Q: What surface of the target, a bacterial GIY-YIG domain-containing protein, does this nanobody cover?

Target sequence: MGTRQYWTYILVSGSGNAMYIGVTNDLERRIWEHRNGQGSEFARKYRATRLVYAEEYDNPNDAIAREKQLKGWRRERKNELVRTINPEFRDLMPSE

Starting nanobody: EVQLVESGGGLVQAGGSLRLSCVASGITKRSDNQAWYRQPPGNERDWVATIIGSSPLYADSVKGRFTVSRDNAKNTLYLQMNSLEPEDTATYYCWDVINEIWGQGTLVTVSS

This is the structural model for those sequences.
């Protein structure tokens, strides 16, 4: 008890034009859902399925607060955040 | 407040190995998103490796030679550097994404 994992994450479309920010307690399952059309309506519509960024938390309120913060940022600031740890916007969970 | 302290740098011959450590203190939130950068003499700071949760990423120039890892019990980020080349000579820094802080750096010199 108390070691639950929560994630704030960022998906981009293949072109990188669409960006989706979400929270989950099971990152692998949630990414699978997005890639199989079972994610958010926005992510599905724009095919935002490439995982480029994630932050892990042990408290869901922290993950939710971060999600809200990130959604309020201009796109370029979100891009800068991703670039500090994933400069090439690589898929963090490649399907193989 | 959060502080990062790197250690483990030094002088090593080409082909050798070093293990760098970055100890984080003052943690109020989990800080799993940490990265290693390096600054070669006279050059810009370059990304080396990142760990996101348990998922590592590497710059192409170090892939297969370097391994990033984290010990959550010790709140310590590691960089295992094998098969070192003179081009790996740099000051190595850790970066914490959440708190937006750098460590002071640890110098690695690889002699030919």
């Amino acid at each position: 008890m108390g070691t639950r994992q929560y994630w704030t994450y960022i998906l981009v479309s293949g072109s990188g034009n669409a960006m989706y920010i979400g929270v989950t307690n099971d990152l692998e399952r949630r990414i699978w859902e997005h890639r199989n059309g079972q994610g958010s309506e926005f992510a599905r519509k724009y095919r935002a399925t490439r995982l480029v960024y994630a932050e892990e938390y042990d408290n869901p309120n922290d993950a939710i607060a971060r999600e809200k913060q990130l959604k309020g940022w201009r796109r370029e600031r979100k891009n800068e955040l991703v670039r500090t740890i994933n400069p090439e916007f690589r898929d963090l969970m490649p399907s193989e | 407040e959060v502080q990062l302290v790197e250690s483990g740098g030094g002088l090593v011959q080409a082909g050798g190995s070093l293990r760098l450590s970055c100890v984080a203190s003052g943690i109020t939130k989990r800080s799993d998103n940490q990265a290693w950068y390096r600054q070669p003499p006279g050059n810009e700071r370059d990304w080396v490796a990142t760990i996101i949760g348990s998922s590592p990423l590497y710059a192409d120039s170090v892939k297969g030679r370097f391994t990033v890892s984290r010990d959550n019990a010790k709140n310590t980020l590691y960089l295992q550097m094998n098969s070192l080349e003179p081009e790996d000579t740099a000051t190595y820094y850790c970066w914490d994404v959440i708190n937006e802080i750098w460590g002071q750096g640890t110098l690695v010199t690889v002699s030919s």

A: It covers the target's strand around Y53 to E56, the helix bearing T84 and I85, and the following loop out to L92. Numbering is sequential along each chain, with no antibody scheme. All structures and binding effects here are computed and would need experimental confirmation.

Q: With the starting nanobody as the reference, is T50->I in CDR2 a gain-of-affinity substitution?

A: No, predicted affinity falls sharply. The binder's T50 rests against target I85 and hydrogen-bonds to its backbone. Isoleucine is bulkier and lacks the hydroxyl, and either difference could matter. The variant has no reliable pose in which to check.

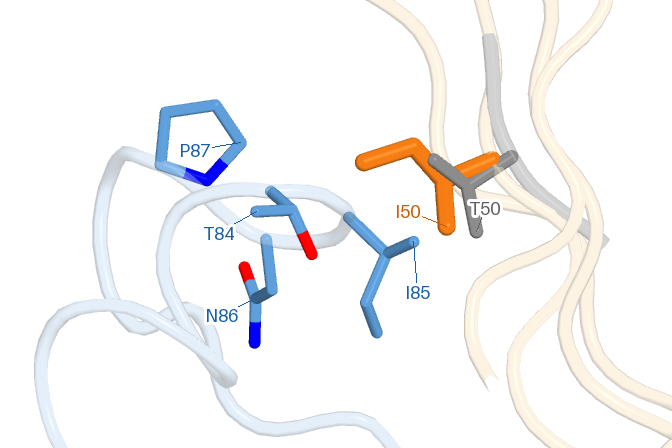
T50->I laid onto the earlier design's pose near target T84 to P87, with the old side chain gray, the new one orange and target residues blue. Each close-up shows one of several predicted models, with close polar atoms joined by dashes; the description keeps to bonds found in a majority of the models.

Q: How does G53->R in CDR2 stack up against the reference?

A: Behind it in predicted binding. The binder's G53 only grazes target W7 and E56. A long, charged side chain may fit poorly there, though the variant's placement is too uncertain to tell.

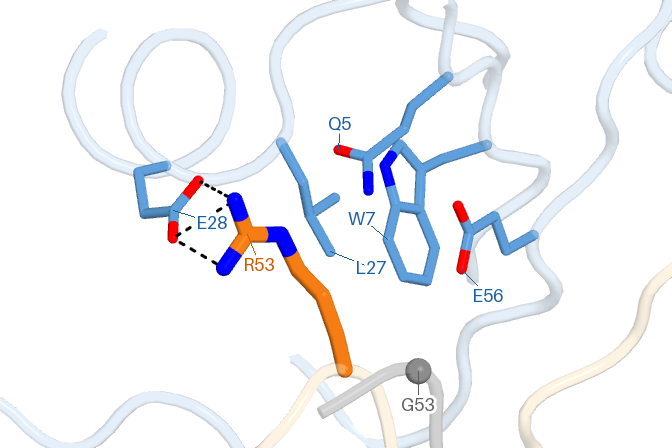
G53->R near target W7, L27 and E56.

Q: What does N33->W in CDR1 do to the strength of the complex?

A: It is predicted to weaken it greatly. The binder's N33 hydrogen-bonds to target Y53 and the A54 backbone, and lies against E55. No dependable pose emerges with tryptophan, whose large ring probably cannot reproduce the small amide's bonds.

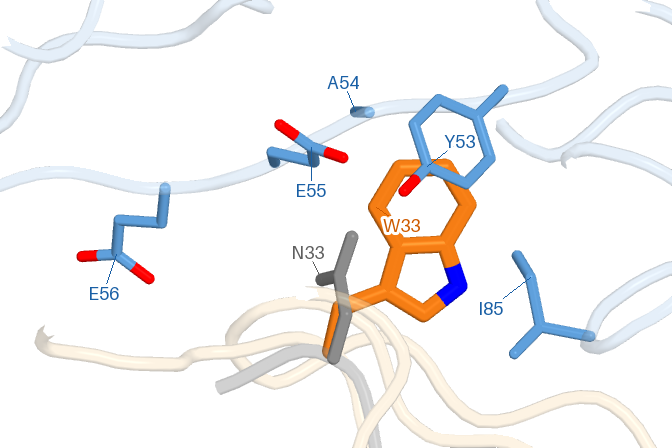
N33->W laid onto the earlier design's pose beside target Y53, A54 and E55.

Q: Is I98->T in CDR3 worth synthesizing for tighter binding?

A: No, it is expected to bind worse. The binder's I98 leans on target E55. Threonine offers less nonpolar surface to that side chain, a plausible cost, but its own contacts cannot be placed with confidence.

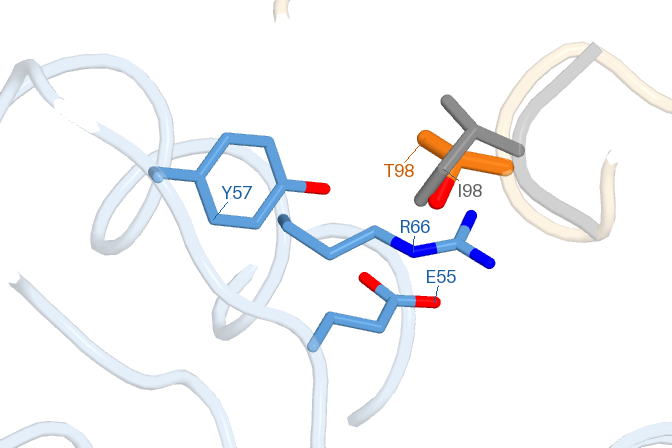
I98->T near target E55, Y57 and R66.

Q: How is binding affected by V97->A in CDR3?

A: Positively, in the prediction. The binder's V97 presses against target Y53 and I85, whereas alanine only brushes these and their neighbors. Meanwhile binder W95 gains a hydrogen bond to target T84, so the smaller residue may let the surfaces settle together. This variant becomes the reference.

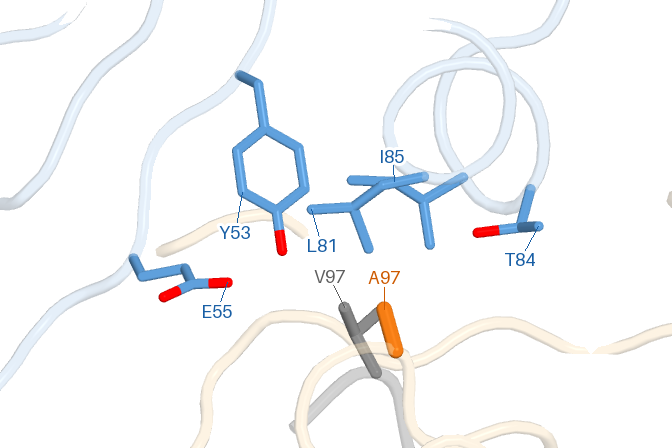
V97->A among target Y53, L81, T84 and I85.

Q: Does S55->V in CDR2 make this a better binder?

A: Yes, it is predicted to. Serine and valine both just skim target L92. Elsewhere, binder R30 loses its salt bridge to target E56, and binder D32 and N33 lose packing on target E56 and Y53, respectively. Valine may suit a leucine neighbor better, but the contacts do not explain the gain. The edit is carried forward.

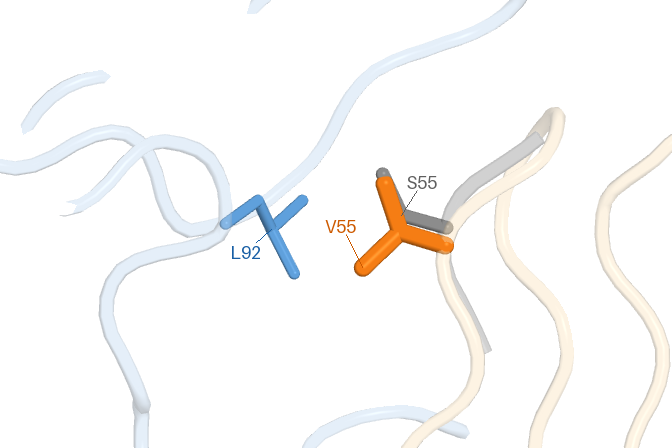
S55->V beside target L92.

Q: Does G53->L/V55->I/N99->R, across CDR2 and CDR3, bring a gain in affinity?

A: Yes, predicted affinity improves. The binder's G53 has no lasting contact, while L53 reaches target L27, A54 and L92. Binder I55 now sits firmly against target L92, and binder I52 trades target I85 for Y53. Neither asparagine nor arginine at binder position 99 holds a contact. Better coverage of a hydrophobic patch is a likely reason, though no single edit can be credited. All three join the reference.

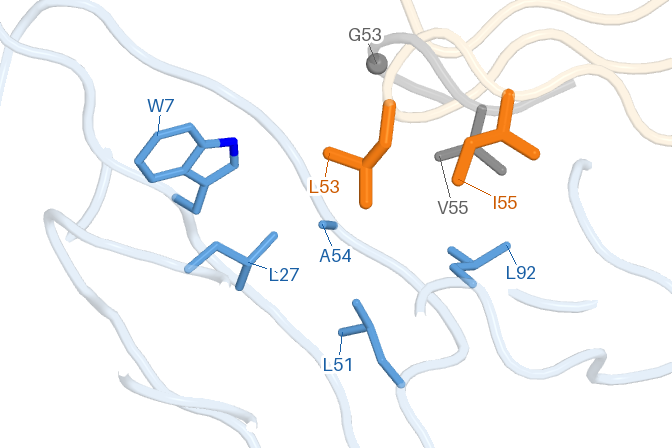
G53->L/V55->I near target L27, A54 and L92.

Q: Where does P56->A in CDR2 stand against the reference?

A: Roughly level in modelled binding. Neither residue keeps in contact with the target, and the loop apparently manages without proline's rigidity. The reference retains proline.

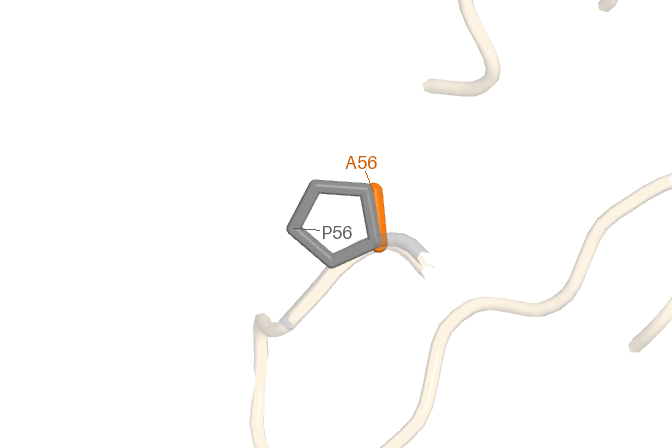
P56->A, with no target residue close enough to draw.

Q: What does A35->Q/Y58->E/E100->L, touching all three CDRs, do to the complex's strength?

A: It weakens it severely in the prediction, and no trustworthy pose results. In the reference, binder A35 grazes target T84 and I85, binder Y58 hydrogen-bonds through its backbone to target R90, and binder E100 forms a salt bridge with target R77. Glutamine could crowd the helix, and leucine cannot pair with arginine's charge, but these effects cannot be separated.

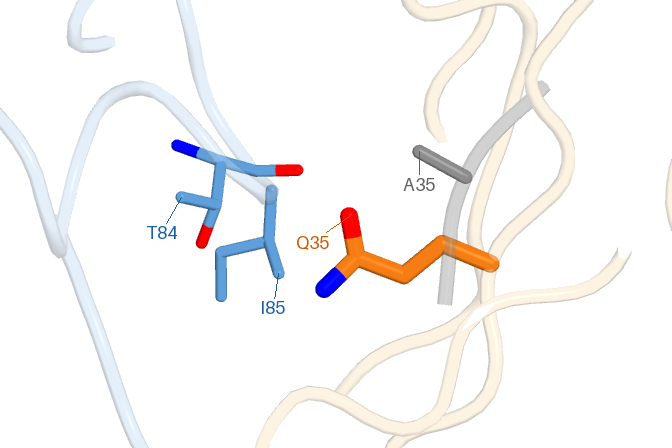
A35->Q beside target T84 and I85.

Q: Is S31->N/P56->A/Y58->E, in CDR1 and CDR2, worth making for tighter binding?

A: Probably not, as predicted binding is unchanged. Binder positions 31 and 56 stay clear of the target. Binder E58 keeps the bond to target R90, as befits a backbone interaction, and binder D60 gains a salt bridge to that arginine. This suggests the previous candidate suffers mainly from one or both of its other edits. The reference stays.

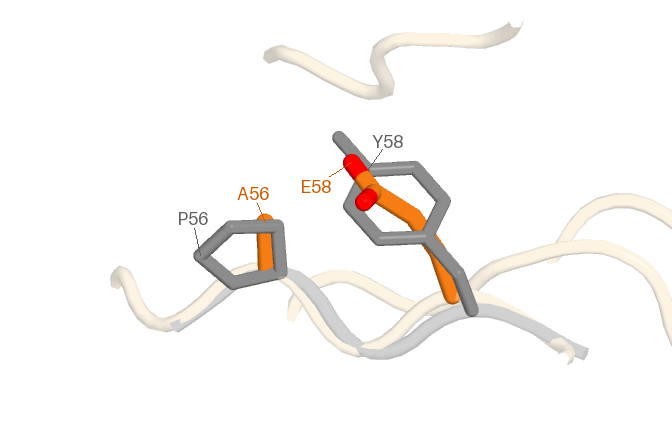
Y58->E/P56->A, with no target residue near enough to show.

Q: How is binding affected by A35->V/T50->V/L53->E, in CDR1 and CDR2?

A: Very negatively, by the prediction. Binder V35 makes fuller contact with target I85 than alanine does. Binder V50 still touches I85 but loses threonine's hydrogen bond. Binder E53 keeps target L27 and hydrogen-bonds to W7, yet gives up A54 and L92 and brings negative charge near E56. The hydrogen bonds from binder Y58 and W95 also disappear. Lost bonds and repulsion may both contribute.

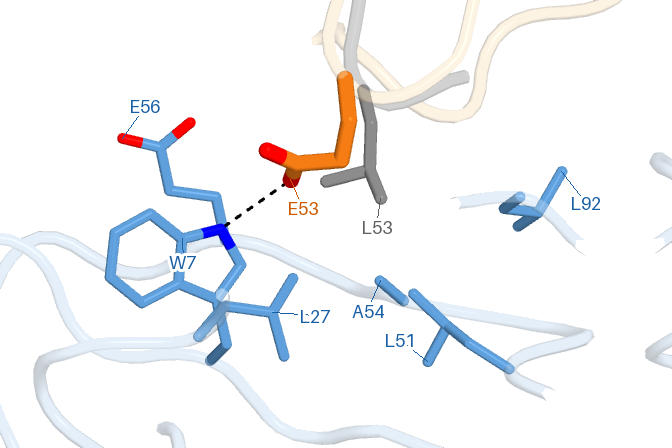
L53->E among target W7, L27, E56 and L92.

Q: Does K29->R in CDR1 make a better binder?

A: No, it is predicted to be no different. The binder's lysine only brushes target Y57, and arginine finds no steady partner. With the charge conserved and so little contact at stake, the reference is unchanged.

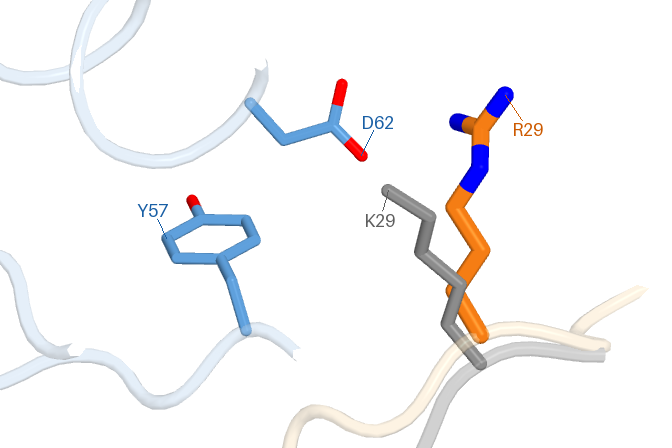
K29->R near target Y57 and D62.

Q: Is I52->Y in CDR2 a gain-of-affinity substitution?

A: No, computed affinity drops steeply. The binder's I52 nestles against target Y53 and L92. Tyrosine keeps both, adds target A54 and I85, and hydrogen-bonds to the A54 backbone, while binder A97 loses its packing on I85. The ring may disturb the fit of its neighbors, but the contacts alone do not account for so large a loss.

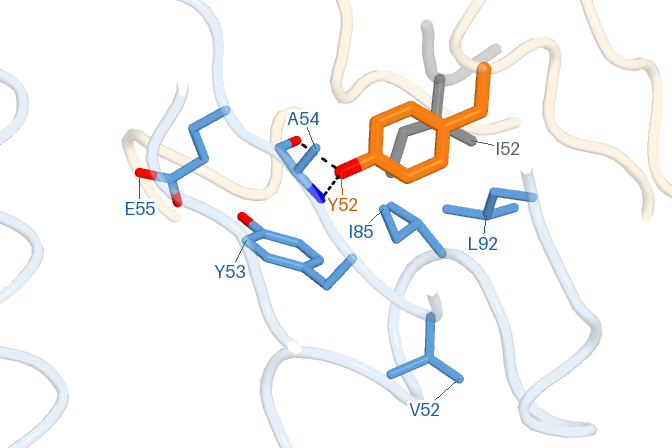
I52->Y among target Y53, A54, I85 and L92.

Q: How does I55->V/L57->V/E100->D, in CDR2 and CDR3, compare with the reference?

A: Far behind in predicted binding, with no convincing pose. Each edit shortens a contacting binder residue: I55 lies on target L92, L57 on target N86 and L92, and E100 pairs with target R77. Valine at 55 already works in an earlier reference, so suspicion leans toward the other two, without settling on either.

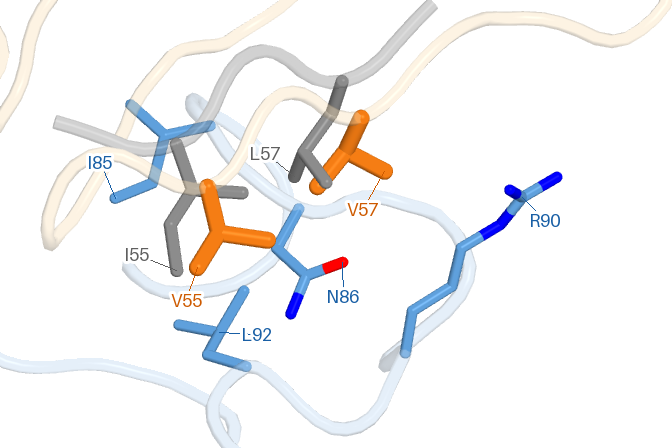
L57->V/I55->V near target N86, R90 and L92.

Q: What does S31->N alone do to the strength of the complex?

A: Nothing notable is predicted. The binder's S31 makes no lasting contact, and asparagine merely skims target E56. This CDR1 position seems peripheral, and the reference keeps serine.

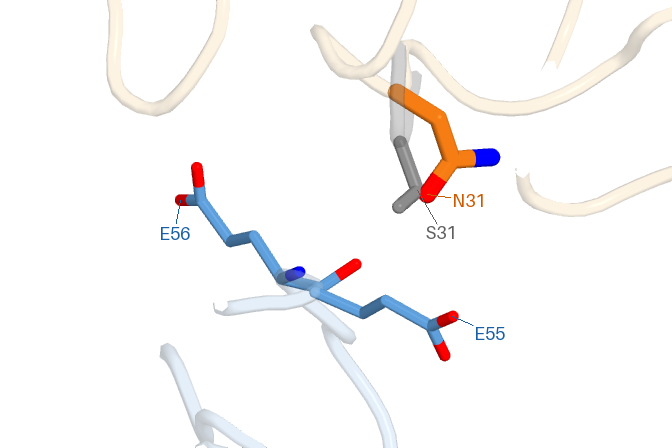
S31->N near target E55 and E56.

Q: Is T50->V/I52->V/L57->F, all in CDR2, worth synthesizing?

A: No, it is expected to bind much worse. Binder V50 loses the hydrogen bond to target I85, V52 loses target Y53, and F57 loses target N86. Binder L53 and I55 also come away from target L92, and binder Y58 loses its bond to target R90. The loop seems to sit less well as a whole. Every candidate lacking the hydroxyl at binder position 50 fares badly, though valine there never appears alone.

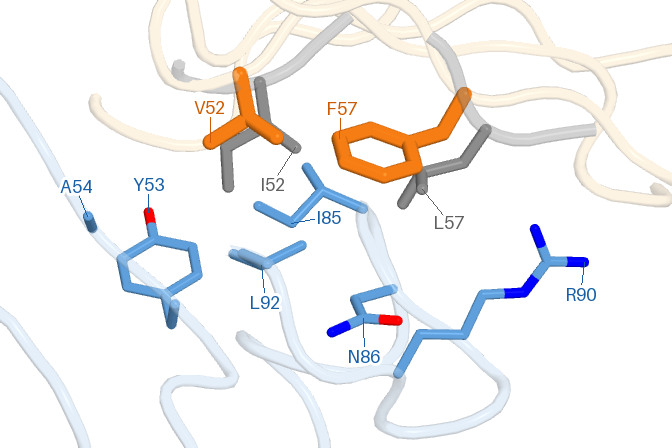
I52->V/L57->F near target Y53, N86 and L92.

Q: How is binding affected by L53->P in CDR2?

A: Negatively, in the model. Proline contacts target W7 and E56 in place of leucine's L27, A54 and L92. Binder I52 shifts from target Y53 to A54 and I85, and binder A97 loses I85. This single edit supports a role for leucine's hydrophobic reach, though proline may also reshape the backbone.

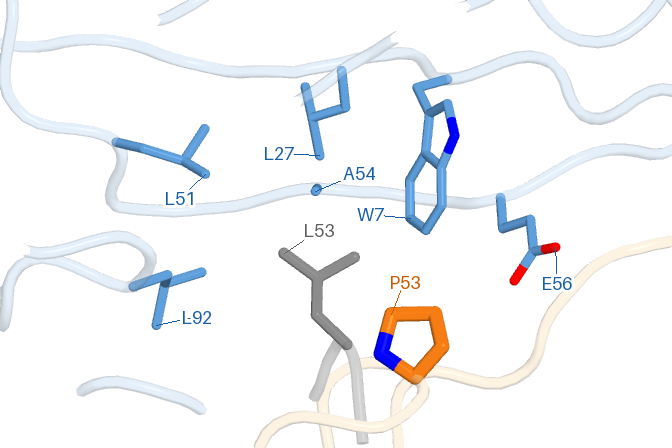
L53->P among target W7, L27, E56 and L92.

Q: Does R30->K in CDR1 make this a better binder?

A: No, predicted binding is about the same. In the current reference, binder R30 again forms a salt bridge with target E56, whereas lysine simply rests against it. That bridge appears dispensable, and the edit is not adopted.

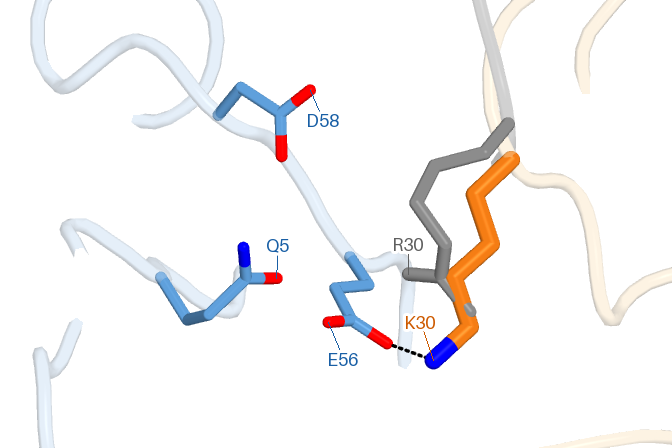
R30->K near target Q5, E56 and D58.

Q: Which design comes out best overall?

A: The one carrying G53->L/S55->I/V97->A/N99->R. It is predicted to bind far better than the starting nanobody, with a confidently modelled interface.

Final sequence: EVQLVESGGGLVQAGGSLRLSCVASGITKRSDNQAWYRQPPGNERDWVATIILSIPLYADSVKGRFTVSRDNAKNTLYLQMNSLEPEDTATYYCWDAIREIWGQGTLVTVSS

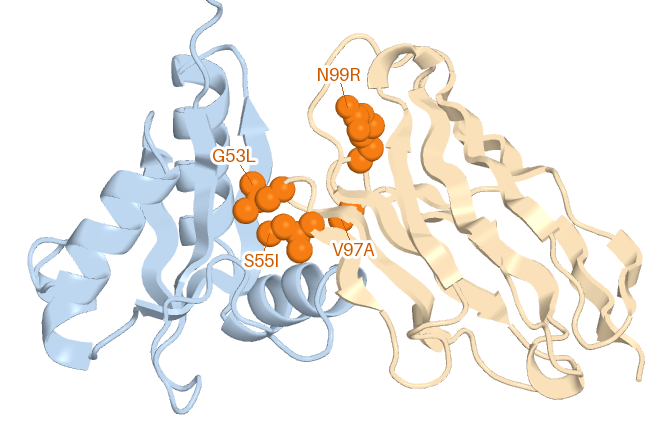
The whole final complex, with the target pale blue, the binder pale orange and side chains that differ from the start as orange spheres.

Q: What does this target want from a binder?

A: The predictions favor aliphatic side chains in CDR2 around target L92. Binder I52, L53, I55 and L57 all meet it, with L53 extending to target L27 and A54. They also favor compact hydrogen-bonding residues: binder N33 against target Y53 and the A54 backbone, and binder T50 against the I85 backbone.

In CDR3, the predictions prefer a small alanine at 97 beside target I85, and isoleucine at 98 against target E55. The best design also keeps binder Y37 and W95 bonded to target T84, binder W47 on target P87, and binder E100 paired with target R77, though none is tested alone.

The changes to avoid are large rings at binder positions 33 and 52, loss of the hydroxyl at 50, threonine at 98, and proline or, probably, a charged residue at 53. Binder positions 29, 30, 31, 56 and 58 tolerate the replacements tried, with no predicted gain.